# Substitutions in an antibody Fv modelled against a DUF6883 protein

The target is a DUF6883 domain-containing protein from Desulfobacterales, possibly represented here by a single domain. Its site combines a short N-terminal helix with nearby strands and loops.

Target sequence: MTLGDIVDEIFIDPRKLTHYALNLNSLHGKHKAIVFQKVFNYNQNNHNHLLKQLQNKALKSETFFHSKDKYGSRYTVDIDIEGINKQKGTVRTGWIITKNSNQARLATIYVLKEKK

Starting Fv, heavy chain (HC) and light chain (LC): VH: QVQLTESGPGLVAPSQSLSITCTVSGFSLDMVSVHWVRQPPGKGLEWLVVIYVSDGKKYNSALKSRLSISKDNSKSQVFLKMNSLQTDDTAMYYCARLRGFDYWGQGTTLTVSS VL: DIELTQSPATLSVTPGDSVSLSCRASQSVSDYLHWYQQKSHESPRLLIKYASTLESGIPSRFSGSGSGTDFTLSINSVETEDFGMYFCQQSYTTPWTFGGGTKLEIK

Backbone model:
Amino acid sequence: MTLGDIVDEIFIDPRKLTHYALNLNSLHGKHKAIVFQKVFNYNQNNHNHLLKQLQNKALKSETFFHSKDKYGSRYTVDIDIEGINKQKGTVRTGWIITKNSNQARLATIYVLKEKK
Amino acid sequence: QVQLTESGPGLVAPSQSLSITCTVSGFSLDMVSVHWVRQPPGKGLEWLVVIYVSDGKKYNSALKSRLSISKDNSKSQVFLKMNSLQTDDTAMYYCARLRGFDYWGQGTTLTVSS
Amino acid sequence: DIELTQSPATLSVTPGDSVSLSCRASQSVSDYLHWYQQKSHESPRLLIKYASTLESGIPSRFSGSGSGTDFTLSINSVETEDFGMYFCQQSYTTPWTFGGGTKLEIK
Repeated sequence: MTLGDIVDEIFIDPRKLTHYALNLNSLHGKHKAIVFQKVFNYNQNNHNHLLKQLQNKALKSETFFHSKDKYGSRYTVDIDIEGINKQKGTVRTGWIITKNSNQARLATIYVLKEKK
Repeated sequence: QVQLTESGPGLVAPSQSLSITCTVSGFSLDMVSVHWVRQPPGKGLEWLVVIYVSDGKKYNSALKSRLSISKDNSKSQVFLKMNSLQTDDTAMYYCARLRGFDYWGQGTTLTVSS
Repeated sequence: DIELTQSPATLSVTPGDSVSLSCRASQSVSDYLHWYQQKSHESPRLLIKYASTLESGIPSRFSGSGSGTDFTLSINSVETEDFGMYFCQQSYTTPWTFGGGTKLEIK
């Protein structure tokens, strides 16, 4: 089951990348930004290369149910990502789908380190 | 086993409305999307509408004014309504699931004839 | 709407031949292209999803390739059960659209 089996389209606010996950000066995002820089060489200045891959791959990536409440449902999608210098790795993404919506909105994103 | 089964009126006069039901088994409508697709006799396939897990809907824009879709998860049923039928709405009507349509019903024939 | 043009319209072959069926989109559909087989008086059957992923239970003699606008379904060593209609379908931009089909028939 893929995210595209659940929704028609996705929405990614670029500020999830530029203001949080790739921002070394973000109080809540700096740990994610350090890992993105180390693993993939992604930063605020080249975030579009990551954004394009997420937009292109998310709908066809395998999707796992996370939780549901009265406002909607949440799903986890692990996406294979290539870094600036061809580094390969997995990025874990979290998506929110509100009731009556055909769109999934990116809620969380971070580099998935090697399996335990 | 995954199964979809369409049921409908068979024959309808022009200007009337179509109501058809897709009954599903082997999966939950809480987990996957369901689509309606039609095929006129001897012709190609036309996608009509989808209903998603969230109850989000997307209609073929050419038919949107005449179509509505709903579902009842507790009955495992998806409902299609089409208004203002014309003779060129004569076709086999299928329900199918997911984005790559991995399972299809056997179809139900609609004939629109005066 | 995205138009899918399939060629050839009819393909006559002998069992054992290898064939390729073409699907061309009027604008890019990325990898969101699926292939179906439809035999007389039957529902369509999914063969290939997302351009190149073989659906579970489909024989390995079927394969798909391409991305963007140009896609190919290949059948290596056609068998007698393979004769019928073949459709491509895009799921990139609504409305989802189907190609006009290629009829694979016995020579």

Numbering is sequential along each chain. Binder residues carry HC or LC, and unprefixed residues belong to the target. All structures, and every gain, loss or lack of change, were computed rather than measured.

Initially, the HC engaged target Gly4–Asp8 and the Asn100–Asn102 loop, while the LC met Asn56, Leu59 and Lys60. Each trial modified the best design so far, the incumbent.

## Trial 1

HC Y52S/K57E with LC Y32W was predicted to impair binding severely. No reliable pose emerged. HC Tyr52 in CDR-H2 had covered Ile6–Asp8 and Asn102, a surface serine is probably too small to span, but the charge reversal or the larger ring beside Leu59 and Lys60 may also have contributed.

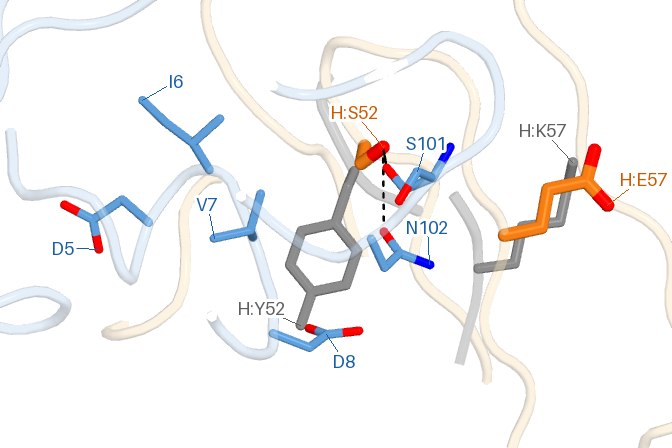
HC Y52S/K57E near target Ile6–Asp8 and Asn102, with old side chains gray, new ones orange and target residues blue. These views use one predicted model apiece and draw its polar contacts as dashes; some don't hold up in repeat predictions, and the text doesn't count them.

## Trial 2

HC D55G/G100S with LC W96Y left predicted affinity about the same. The three positions only grazed Asn100, Asp5 and Asp8, respectively, before and after. HC Tyr52 gained a hydrogen bond to Asp8, but the incumbent stayed.

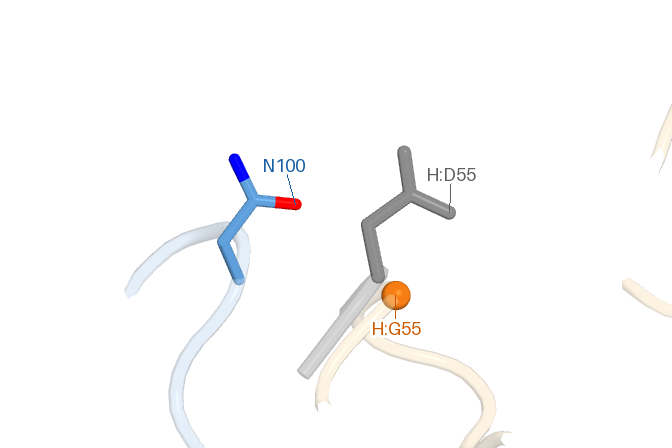
HC D55G beside target Asn100.

## Trial 3

With HC G56S/L98S and LC W96Y, predicted binding was far weaker. The complex could not be modelled confidently. HC Gly56 had bordered Asn100–Asn102 and HC Leu98 had rested against Asp5, so altered loop geometry and lost packing were both possible causes.

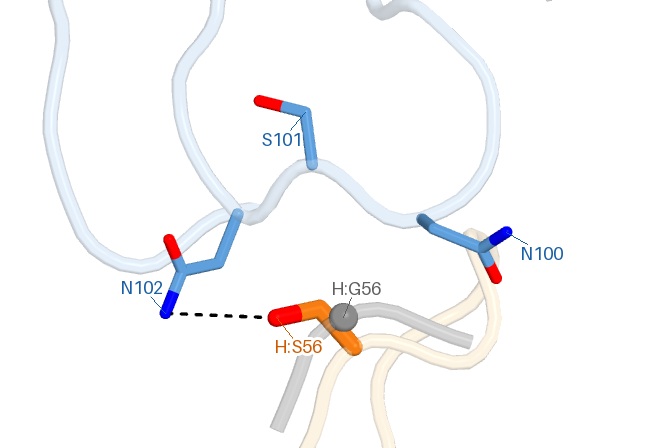
HC G56S beside target Asn100–Asn102.

## Trial 4

LC Y50S alone was predicted to be deleterious. The CDR-L2 tyrosine had lain against Lys60, and the variant had no dependable pose. An aromatic face can support a lysine's long side chain in a way serine presumably could not.

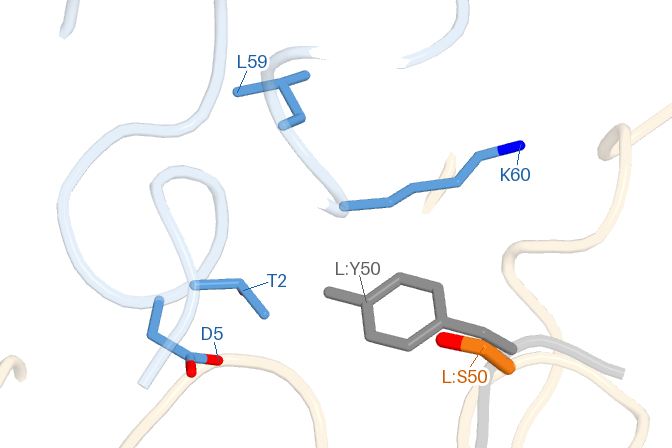
LC Y50S near target Leu59 and Lys60.

## Trial 5

HC K58Y with LC S30T/W96N lowered predicted affinity. HC Lys58 and LC Trp96 had skirted Asp8, and LC Ser30 had hydrogen-bonded to Asn56. Without a credible pose, the loss could not be traced to any one substitution.

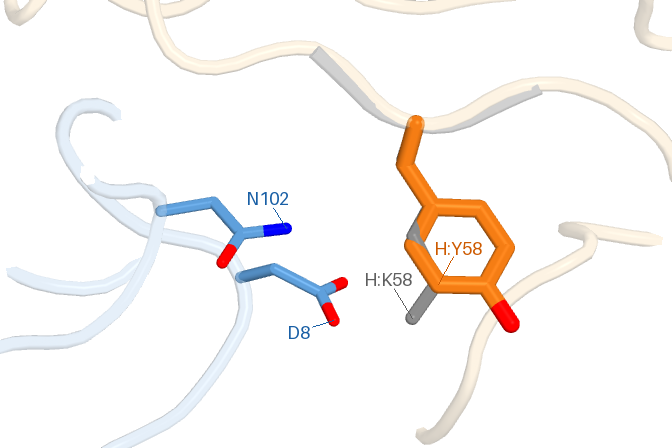
HC K58Y near target Asp8 and Asn102.

## Trial 6

HC R99Y was predicted to weaken binding greatly. This CDR-H3 arginine had hydrogen-bonded to the backbone of Gly4 and Val7, while its own backbone bonded to Asp5. The pose became uncertain, plausibly because tyrosine lacks arginine's flexible reach and multiple hydrogen-bond donors.

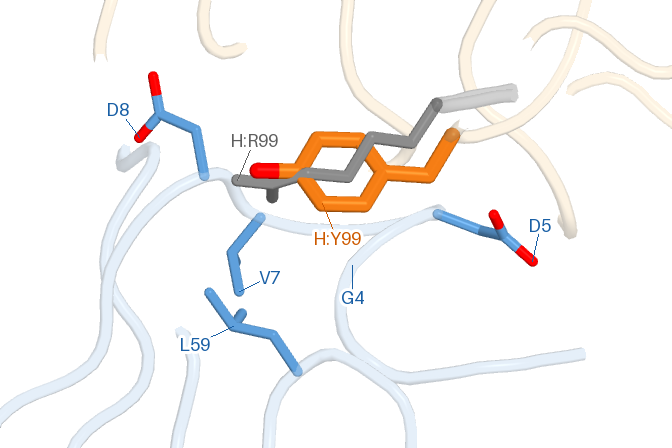
HC R99Y near target Gly4, Asp5 and Val7.

## Trial 7

For HC S54G with LC S30V/Y32D, predicted affinity was much lower. No trustworthy pose remained. The substitutions removed hydroxyls from serines that had bonded to the Ser101 backbone and Asn56, along with the ring against Leu59 and Lys60. Their separate costs were unresolved.

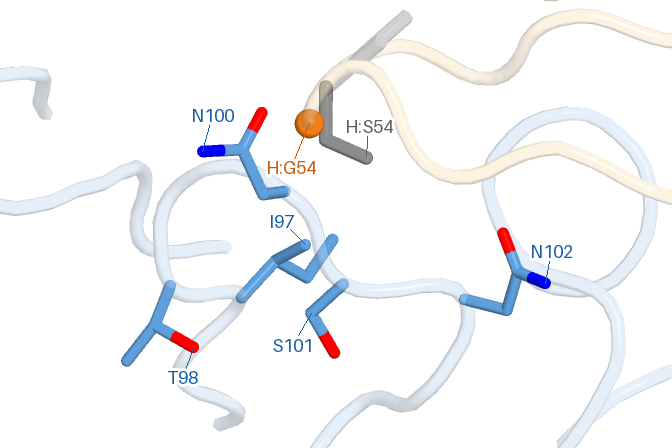
HC S54G near target Asn100 and Ser101.

## Trial 8

HC D55G alone was predicted to improve binding and became the incumbent. Both residues merely brushed Asn100, so contacts did not explain the gain, although glycine may have eased the CDR-H2 turn. Its companions in trial 2 had apparently offset the benefit.

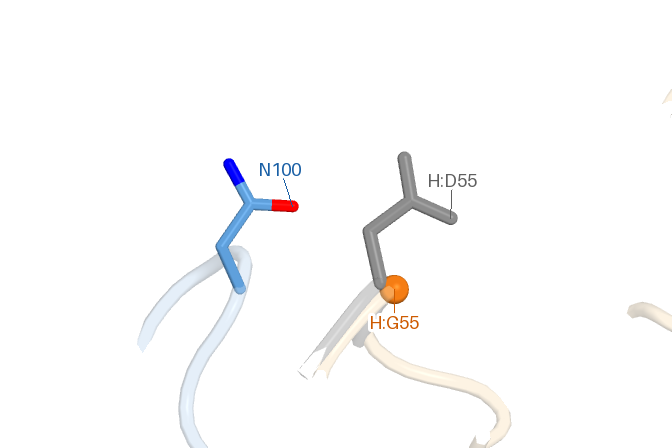
HC D55G next to target Asn100.

## Trial 9

Predicted binding was weaker with HC G56Y/R99L. HC Tyr56 settled against Asn100–Asn102 and HC Lys58 gained a salt bridge to Asp8, but HC Lys57 lost its backbone bond to Asn102. HC Leu99 kept only the backbone bond to Asp5, as its nonpolar side chain could not replace arginine's bonds to Gly4 and Val7.

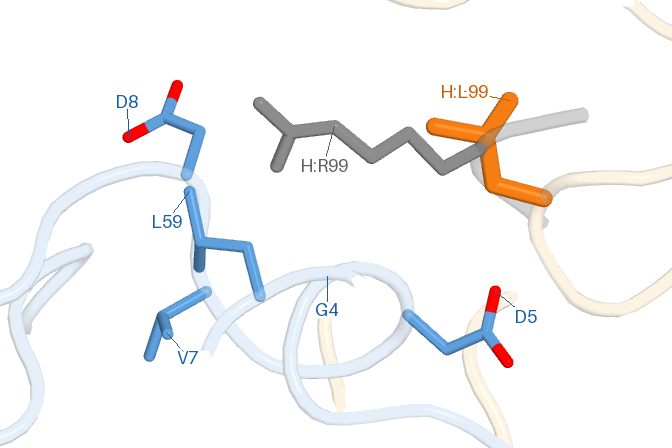
HC R99L near target Gly4, Asp5 and Val7.

## Trial 10

LC W96R raised predicted affinity and was carried forward. In CDR-L3, simple packing against Asp8 gave way to a salt bridge, suggesting that this carboxylate preferred a cationic partner. HC Tyr52 also gained a hydrogen bond to Asp8, and HC Ser33 a backbone-to-backbone bond with Asp5.

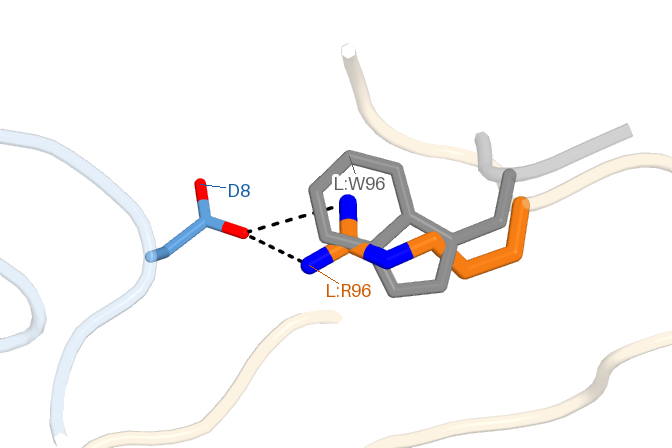
LC W96R beside target Asp8.

## Trial 11

HC Y52F/K58S with LC S30D was predicted to be roughly neutral. HC Phe52 preserved the packing along Ile6–Asp8, but the hydrogen bond and salt bridge from HC positions 52 and 58 to Asp8 disappeared. New links from HC Arg99 to Asp8 and HC Ser58 to Asn102 may have compensated. LC Asp30 made only marginal contact, and the incumbent was retained.

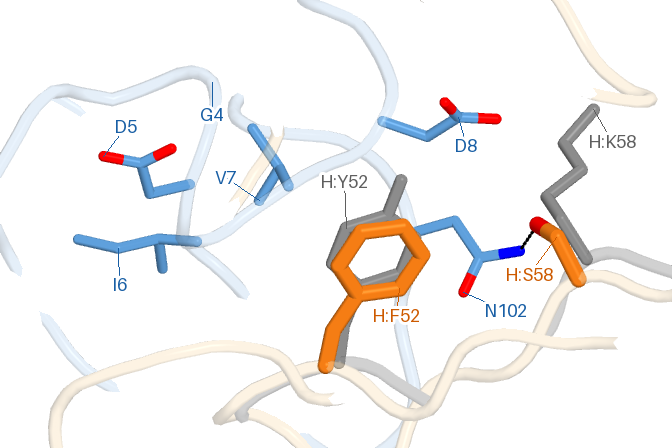
HC Y52F/K58S near target Ile6–Asp8 and Asn102.

## Trial 12

HC L98Y/R99N was predicted to be strongly deleterious. HC Tyr98 reached Met1, but the short HC Asn99 lost arginine's bonds to the Gly4, Val7 and Asp8 backbone. HC Ser33 also lost its backbone pairing with Asp5. Added packing apparently could not replace this network.

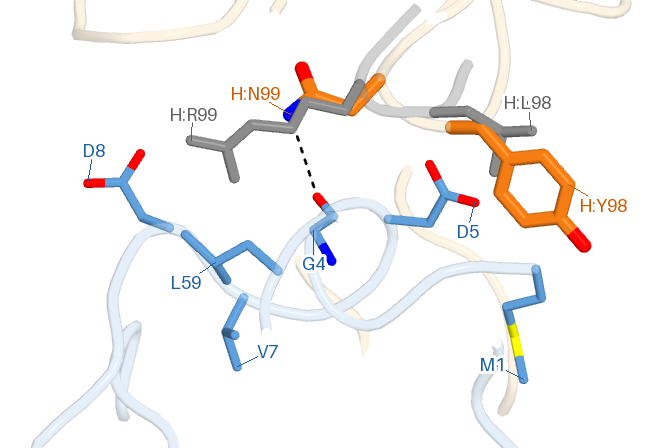
HC L98Y/R99N near target Met1, Gly4, Asp5, Val7 and Asp8.

## Trial 13

LC T94G made little difference to predicted binding. The CDR-L3 threonine had only grazed Asp8 and glycine made no consistent contact, as expected of a peripheral position. The substitution was not adopted here.

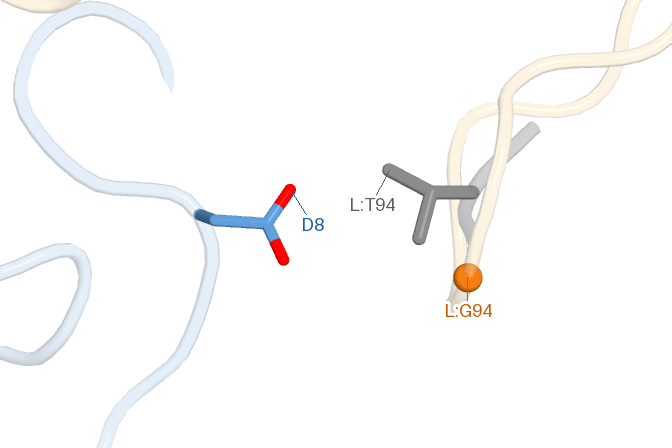
LC T94G near target Asp8.

## Trial 14

HC G56S alone sharply reduced predicted affinity. Serine contacted Asn102, but HC Lys57 lost its backbone bond to that residue, as it had with HC Tyr56, and HC Ser33 lost its pairing with Asp5. The CDR-H2 turn may depend on a conformation that favors glycine. This substitution could have accounted for the loss in trial 3.

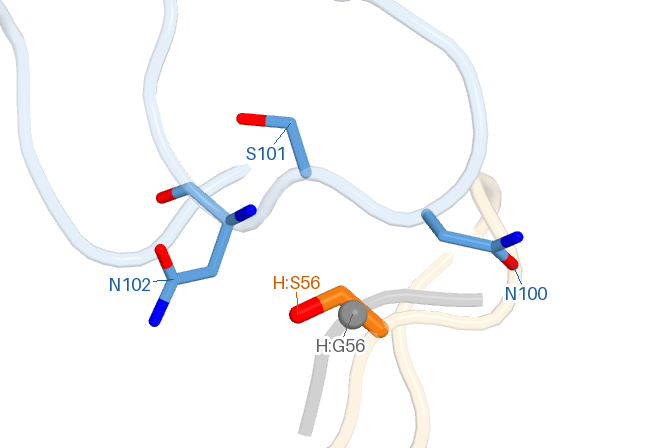
HC G56S alongside target Asn100–Asn102.

## Trial 15

HC K57T/L98S with LC T94G strengthened predicted binding, and all three were kept. HC Thr57 preserved the backbone bond to Asn102, HC Ser98 touched Asp5 more lightly than leucine had, and LC Gly94 made no steady contact. HC Ser33 rearranged its bonds to Asp5, and HC Met31 reached Met1. Reduced bulk may have let CDR-H1 settle, but no single cause was isolated.

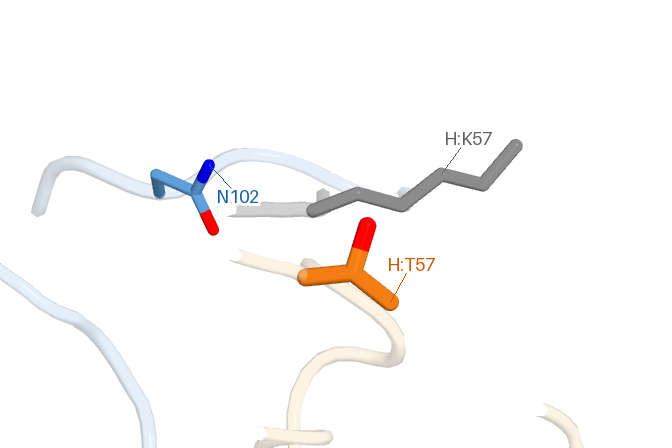
HC K57T beside target Asn102.

## Trial 16

HC V32A/S33I was predicted to be beneficial and replaced the incumbent. In CDR-H1, HC Ile33 exchanged serine's hydrogen bonding for a backbone-to-backbone bond with Asp5 and added nonpolar contact with Ile6, while HC Ala32 made only light contacts. HC Asp30 gained packing against Phe65, a salt bridge to Lys68 and a backbone bond to Tyr75. This wider footprint probably outweighed HC Tyr52's lost contacts with Asp5–Val7.

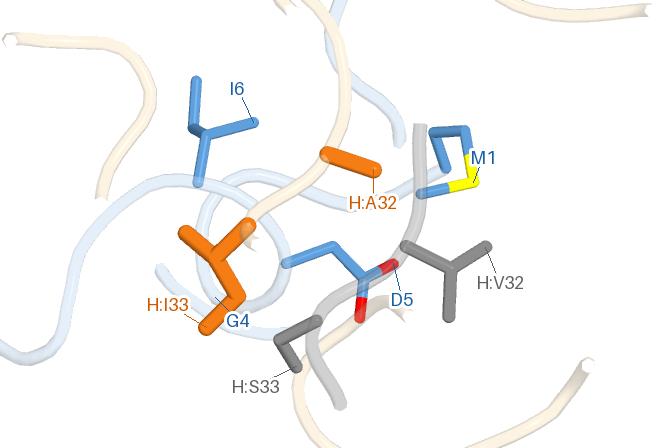
HC V32A/S33I near target Met1, Asp5 and Ile6.

## Trial 17

Predicted affinity fell steeply with HC M31Q/G55D/S98I. HC Met31 had nestled among Met1, Thr63, Phe65 and Tyr75, whereas the more polar glutamine retained only Met1. HC Ile98 lost contact with Asp5, and HC Arg99 lost its bond to Val7. HC Asp55 reversed the gain of trial 8, so all three substitutions may have contributed.

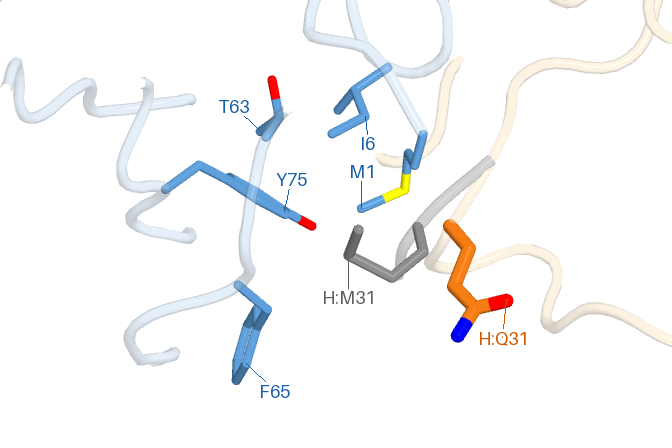
HC M31Q near target Met1, Thr63, Phe65 and Tyr75.

## Final design and target preferences

The best design came from trial 16 and carried HC V32A/S33I/D55G/K57T/L98S and LC T94G/W96R. Its interface was modelled with confidence, and its predicted binding was far stronger than at the start.

Final sequence: VH: QVQLTESGPGLVAPSQSLSITCTVSGFSLDMAIVHWVRQPPGKGLEWLVVIYVSGGTKYNSALKSRLSISKDNSKSQVFLKMNSLQTDDTAMYYCARSRGFDYWGQGTTLTVSS VL: DIELTQSPATLSVTPGDSVSLSCRASQSVSDYLHWYQQKSHESPRLLIKYASTLESGIPSRFSGSGSGTDFTLSINSVETEDFGMYFCQQSYTGPRTFGGGTKLEIK

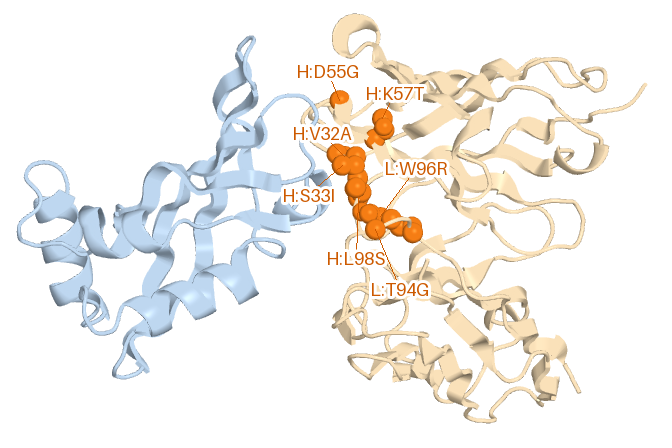
The final complex, with the target pale blue, the binder pale orange and side chains that differ from the start as orange spheres.

The predictions favored a binder centered on target Gly4–Asp8, with arginine at HC 99 to bond to the backbone, arginine at LC 96 to pair with Asp8, and an aromatic ring at HC 52. They also favored isoleucine at HC 33 against Ile6, methionine at HC 31 against Phe65 and Tyr75, and aspartate at HC 30 opposite Lys68, although none was tested in isolation.

Beside the Asn100–Asn102 loop, the preferred design had a hydrogen-bonding serine at HC 54 and glycines at HC 55 and 56. Lys60 was served by LC Tyr50 and a salt bridge from LC Asp31. The predictions argued against replacing HC Arg99, adding a side chain at HC 56, shrinking LC Tyr50, or trading backbone hydrogen bonds for extra packing.